Mutational analysis of a nanobody designed against Geotoga petraea MIF

The target was macrophage migration inhibitory factor (MIF) from Geotoga petraea.

Target sequence: MPYINLKGFEEDKAISEKIVSKISEITEKPKKYIMFSNEENKISFNNKSGYLLEYRQIGELEYDKKLKIVKEITKILQEKNIHPEDIYFIFDFYPRENWGWNNKLFG

Starting nanobody, numbered sequentially: QVQLQESGGGLVQAGGSLRLSCAASGNSLDEYDFGWYRQAPGKEREFVAGIDDDDTDYADSVKGRFTISRDNAKNTVYLQMNSLKPEDTAVYYCAAFDVMKDLPYWGQGTQVTVSS

Modelled complex:
């Protein structure tokens, strides 16, 4: 169950739908299992403001799939005139016991 | 814990129909959602159709031509494929998902070949 948080953006349904659809294609996980949120506050870095995509899921993701996520989401954000050098990505992976839903842990 | 076996693939002429079956076995099958994916030669595997209790979803390329259904009494998922096109030629895989699993269970696949 992937969770995506996008920092530095105002809520934009068209962008979020494109991101979720692309993640679903790359990971082969149904869109209904993908959580998305965004935060308007940008990250600060080296006297500049930047954008951060945080990707979290149970289990691991292969290097080539992570790279594909970086490239495809960068393309989507470039539609908003955002330069790739201002976009950062963090991937976090969890064991099942660190994920909870419906009043219980998965593991 | 869950095993999936596809059947019903074969050779068919364009405009024809096939029905794929996915027999599921294992524990707690009622907690799983099911789907069909396909992989054409030289391409990545792609989503075709999914079913979650009463809700169905389809890839745009198959909407109106393919129908996914489920028979809980037989623990079987079907894909009715109508108006087949050469572009539908692929190995078709059945998949089982639940929210508590990080990876789906996959079947071995069944070949569908659509000749013009």
């Amino acid at each position: 169950m992937p969770y995506i948080n996008l920092k530095g953006f105002e809520e934009d349904k068209a962008i979020s739908e494109k991101i979720v659809s692309k993640i679903s294609e790359i990971t082969e996980k149904p869109k209904k299992y993908i959580m998305f949120s965004n935060e308007e506050n940008k990250i600060s870095f080296n006297n500049k403001s930047g954008y951060l995509l945080e990707y979290r899921q149970i289990g691991e993701l292969e290097y080539d799939k992570k790279l594909k996520i970086v490239k495809e989401i960068t393309k989507i954000l470039q539609e908003k005139n955002i330069h790739p050098e201002d976009i950062y990505f963090i991937f976090d992976f969890y064991p099942r016991e660190n994920w909870g839903w419906n009043n219980k842990l998965f593991g | 814990q869950v095993q999936l076996q596809e059947s019903g693939g074969g050779l068919v002429q364009a405009g024809g129909s096939l029905r794929l079956s996915c027999a599921a076995s294992g524990n707690s099958l009622d907690e799983y959602d099911f789907g069909w994916y396909r992989q054409a030669p030289g391409k990545e595997r792609e989503f075709v159709a999914g079913i979650d209790d009463d809700d169905t979803d389809y890839a745009d390329s198959v909407k109106g031509r393919f129908t996914i259904s489920r028979d809980n009494a037989k623990n079987t998922v079907y894909l009715q494929m109508n108006s087949l096109k050469p572009e539908d030629t692929a190995v078709y895989y059945c998949a089982a998902f639940d929210v508590m699993k990080d990876l789906p269970y996959w079947g071995q696949g069944t070949q569908v070949t659509v000749s013009s």

All structures and effects on binding were computational predictions, and none was tested experimentally.

The CDR1 mutation D33W was predicted to improve binding greatly. The aspartate had formed a salt bridge with target K32 and a hydrogen bond to target Y33. Tryptophan gave up both and lay against target P30 and Y33, while binder F97 gained a contact with target K29. Covering the proline and tyrosine rings was apparently worth more than the polar bonds. This variant became the reference, the design on which further mutations were made and judged.

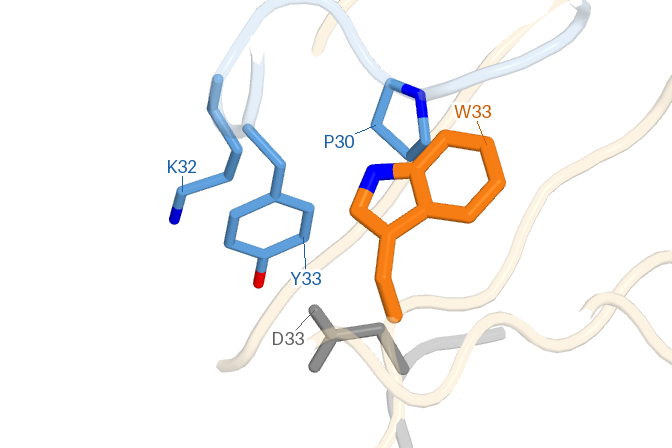
D33W beside target P30, K32 and Y33, with the old side chain in gray, the new one in orange and target residues in blue. The close-ups each come from a single predicted structure, whose polar contacts are dashed; the text counts only contacts that most of the models share.

D30T, also in CDR1, left predicted binding essentially unchanged and was not kept. Neither side chain made a lasting contact with MIF.

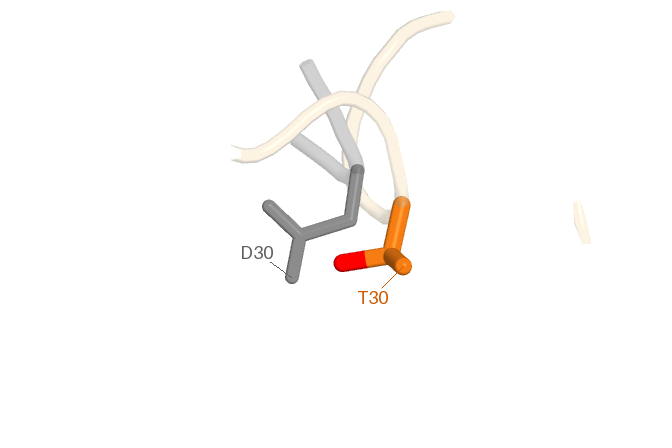
D30T, with no target residue close enough to be drawn.

A variant combining D52L in CDR2 with M100L in CDR3 matched the reference in silico and was set aside. Leucine 52 still touched target K32 but lost the salt bridge to it and a hydrogen bond to target Y33. Leucine 100 kept the backbone hydrogen bond to target R96 but no longer rested on target W101 and F106. The contacts did not explain why these losses were tolerated.

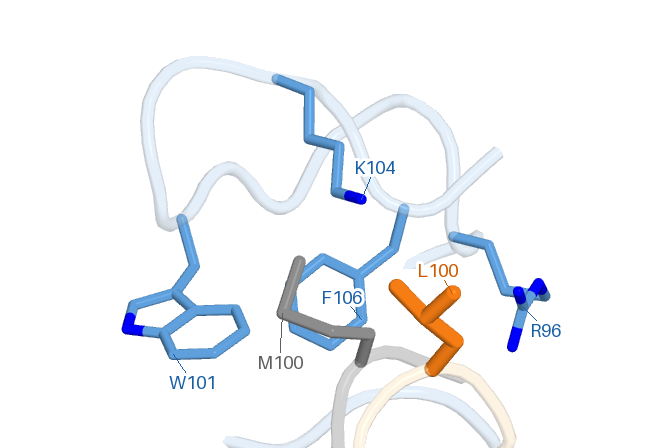
M100L with target R96, W101, K104 and F106.

The CDR3 pair F97Y and V99Y had no clear effect on predicted binding, so the reference stood. Tyrosine 97 preserved the packing against target K29, P30 and Y33 and added a hydrogen bond to the backbone of target M1. Tyrosine 99 exchanged contact with target M1 for target W101, and binder M100 lost its backbone bond to target R96. Gains and losses may have cancelled.

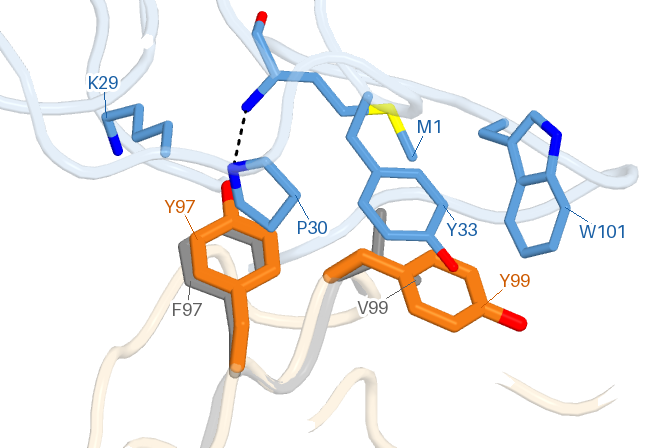
F97Y and V99Y with target M1, K29, P30, Y33 and W101.

D55E in CDR2 together with D102L in CDR3 was predicted to impair binding and was rejected. Position 55 lost its salt bridge to target K32. Binder D102 had paired with target K29 and hydrogen-bonded to the backbone of target M1, whereas leucine offered only nonpolar contact with target M1, I58 and F106. Nearby, binder V99 lost target M1 and binder M100 lost its bond to target R96. The new packing seemed a poor substitute for the polar interactions, although neither mutation could be blamed individually.

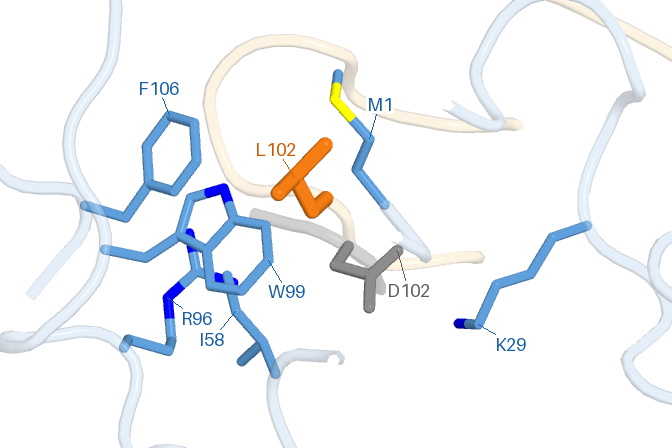
D102L with target M1, K29, I58, R96, W99 and F106.

The single mutation F97G underperformed severely in silico and was discarded. The phenyl ring had covered target K29, P30 and Y33, and without it the nanobody could not be placed reliably on MIF. This suggested that the side chain anchored the interface, though glycine may also have loosened CDR3.

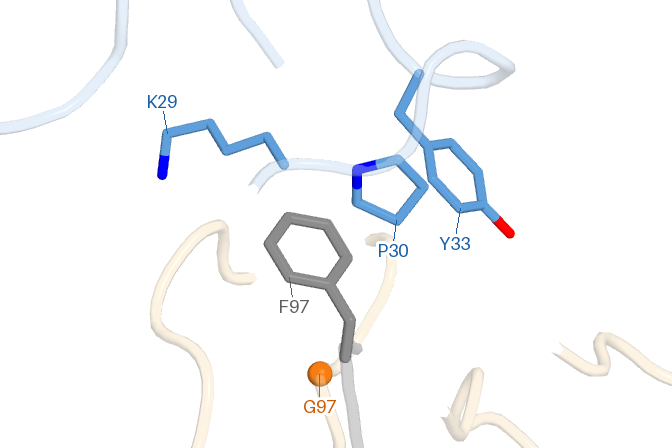
F97G with target K29, P30 and Y33.

When W33V was combined with F97Y, predicted binding stayed about level, and neither was adopted. Valine still reached target P30 and Y33, and tyrosine retained the contacts of phenylalanine, although binder V99 lost touch with target M1. The earlier gain at position 33 may therefore have come from replacing a charge with a hydrophobic group, more than from the size of tryptophan.

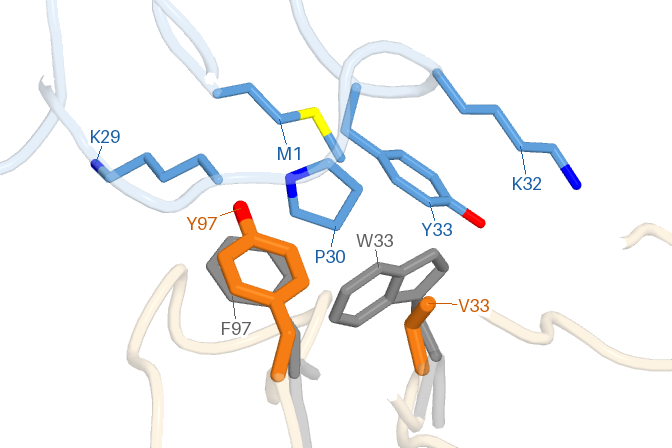
F97Y and W33V with target M1, K29, P30, K32 and Y33.

The variant carrying D55N and D102G underperformed the reference in silico and was dropped. Neutral asparagine lost the salt bridge to target K32. Glycine made a backbone hydrogen bond to target K29 but gave up the salt bridge to it, the bond to target M1 and the contact with target I58. Replacing both aspartates had again been costly, with their shares unresolved.

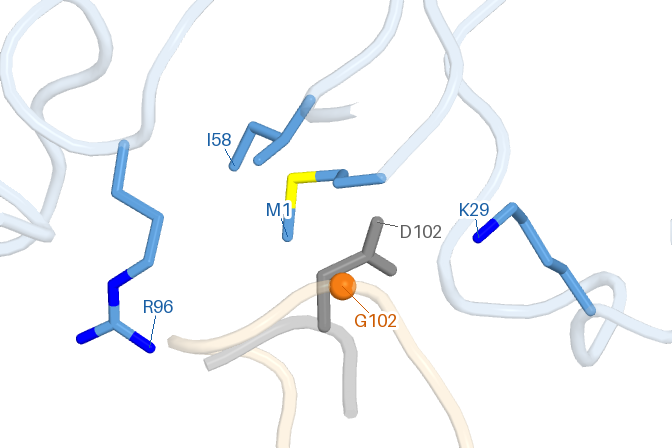
D102G with target M1, K29, I58 and R96.

F97M with L103D, both in CDR3, was predicted to be neutral and was not retained. Methionine still covered target P30 and Y33, suggesting that an aromatic ring was not essential. The new aspartate formed a salt bridge with target K29, while binder D102 switched its own salt bridge to target R96 and released the backbone of target M1. Binder K101 also lost its backbone bond to target R96. The polar network appeared to rearrange without net benefit.

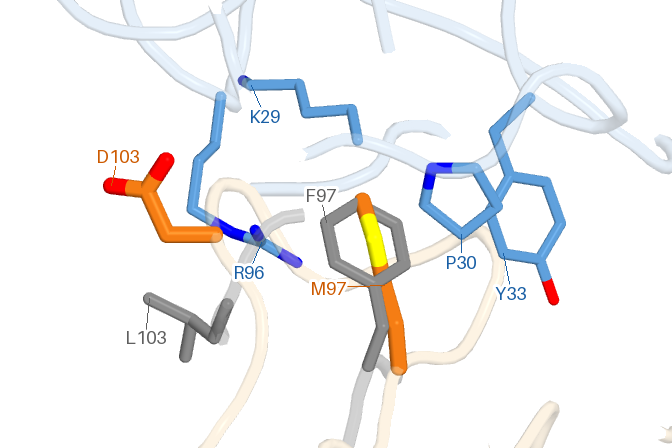
F97M and L103D with target K29, P30, Y33 and R96.

Two CDR3 truncations, V99A and L103A, were together predicted to improve binding. Valine 99 had touched target M1 and Y33, whereas alanine sat against target Y33 and W101. Position 103 had no stable contact before or after, and binder D102 gained a backbone hydrogen bond to target K29. Smaller side chains may have let the loop settle more favorably, but their contributions were not separated. Both joined D33W in the new reference.

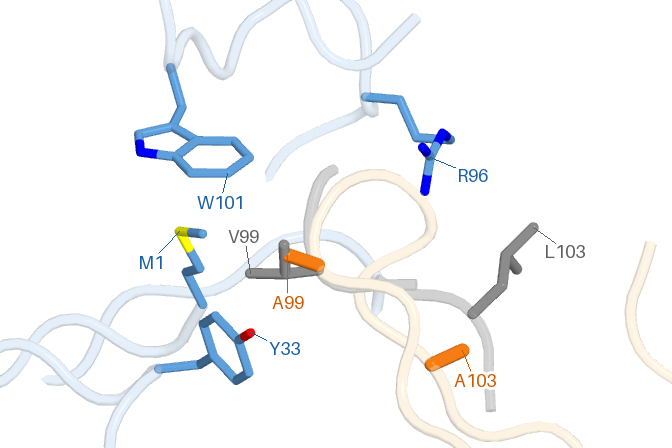
V99A and L103A with target M1, Y33, R96 and W101.

On this background, M100S plus A103E performed on a par with the reference in silico and was not carried forward. Methionine had contacted target W101, K104 and F106 and made a backbone bond to target R96, while serine only grazed W101 and F106. The glutamate made marginal contact with target R96, and the backbone hydrogen bond of binder D102 moved from target K29 to R96.

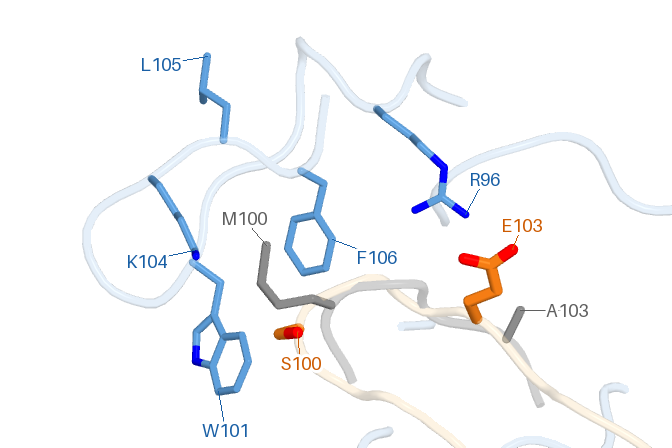
M100S and A103E with target R96, W101, K104, L105 and F106.

A103E alone was predicted to impair binding, so alanine remained. Glutamate again only brushed target R96, perhaps placing a charge near the interface without a salt bridge to repay it. Comparison with the preceding variant suggested that M100S had offset this penalty.

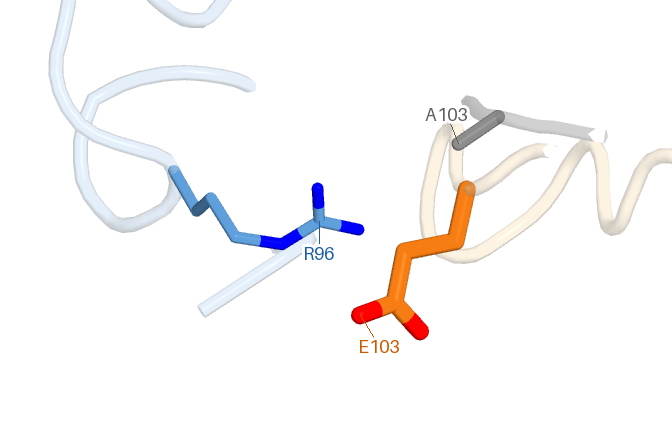
A103E with target R96.

The CDR1 mutation D30S made no appreciable difference to predicted binding and was not kept. Like aspartate and threonine, serine found no steady partner on the target.

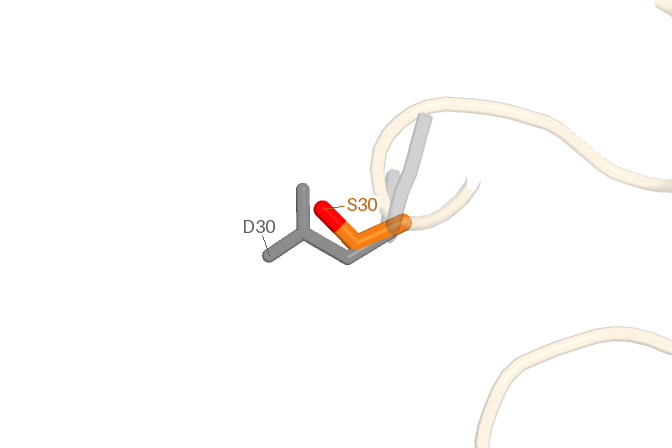
D30S, with no target residue near enough to be shown.

D102F was predicted to impair binding sharply and was rejected. Phenylalanine kept the backbone bond to target K29 and the contact with target I58, but lost the K29 salt bridge and the hydrogen bond to target M1. The backbone bond from binder K101 to target R96 also disappeared. This isolated change pointed to the importance of the carboxylate, consistent with the earlier variants containing leucine or glycine here.

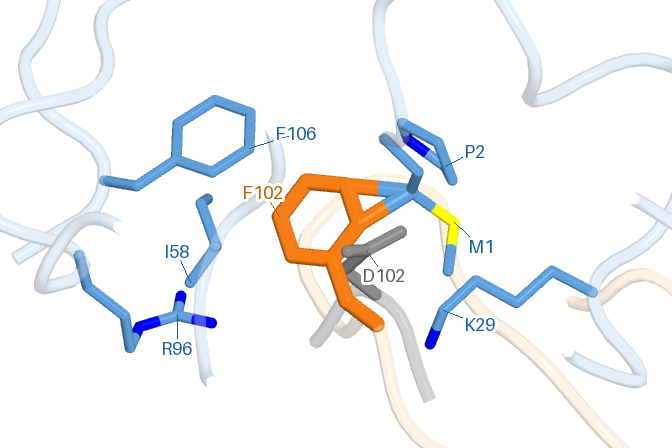
D102F with target M1, P2, K29, I58, R96 and F106.

M100S paired with P104T in CDR3 outperformed the reference in silico. Serine again made only slight contact with target W101 and F106. Threonine skimmed target E28 and K29, where proline had skimmed only E28, and binder D102 lost some packing against target K29. These contacts did not account for the gain, which may have reflected altered loop geometry. Both mutations entered the reference, with the effect of P104T alone unknown.

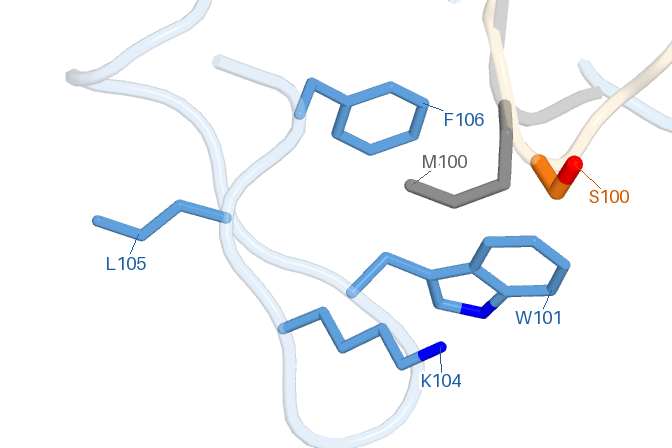
M100S with target W101, K104, L105 and F106.

Combining D57R in CDR2 with F97L gave a variant that underperformed by a wide margin in silico and was discarded. No dependable binding orientation emerged. Binder D57 had formed a salt bridge with target K31, which arginine would be expected to repel, and branched leucine may have fitted target K29, P30 and Y33 less well than phenylalanine. Either or both could have been responsible.

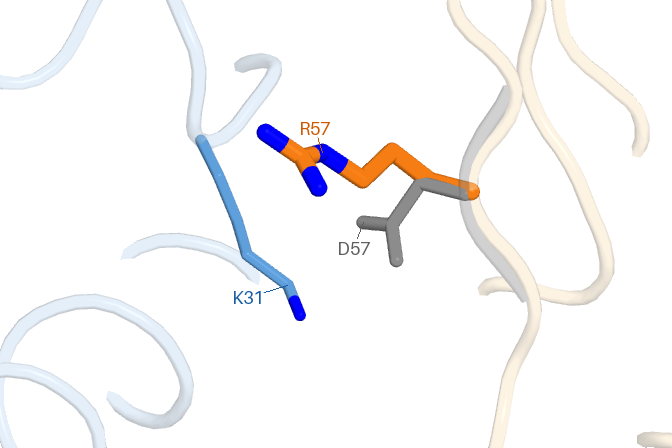
D57R with target K31, the variant being overlaid on the pose of the earlier design.

With L29I in CDR1, predicted binding was about the same, and the reference was retained. Neither isomer engaged the target consistently.

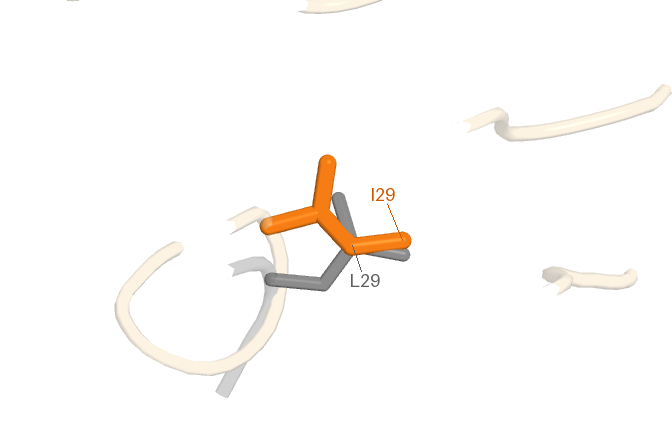
L29I, with no target residue close enough to appear.

The best design carried D33W, V99A, M100S, L103A and P104T. It far outperformed the starting nanobody in silico, and its interface was modelled with confidence.

Final sequence: QVQLQESGGGLVQAGGSLRLSCAASGNSLDEYWFGWYRQAPGKEREFVAGIDDDDTDYADSVKGRFTISRDNAKNTVYLQMNSLKPEDTAVYYCAAFDASKDATYWGQGTQVTVSS

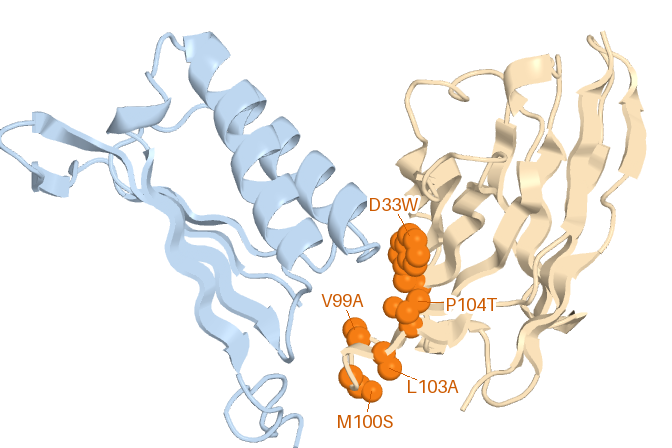
The final complex, with MIF in pale blue, the nanobody in pale orange and the side chains that differ from the start as orange spheres.

Overall, the predictions favored hydrophobic cover for target P30 and Y33, surrounded by acidic partners for the lysines of the same loop. Binder position 33 suited a nonpolar residue such as tryptophan, and position 97 a large one such as phenylalanine, with tyrosine and methionine tolerated in combinations. Position 102 called for aspartate to engage target K29 and M1. Binder D52 and D57 paired with target K32 and K31, although D52 appeared replaceable, and the unmutated framework residues E44 and R45 paired with target K68 and E28. Small side chains were favored at binder positions 99, 100 and 103, alongside threonine at 104, while the changes at 29 and 30 mattered little. The predictions argued against removing the side chain at 97, replacing D102, introducing glutamate alone at 103 or combining D57R with F97L.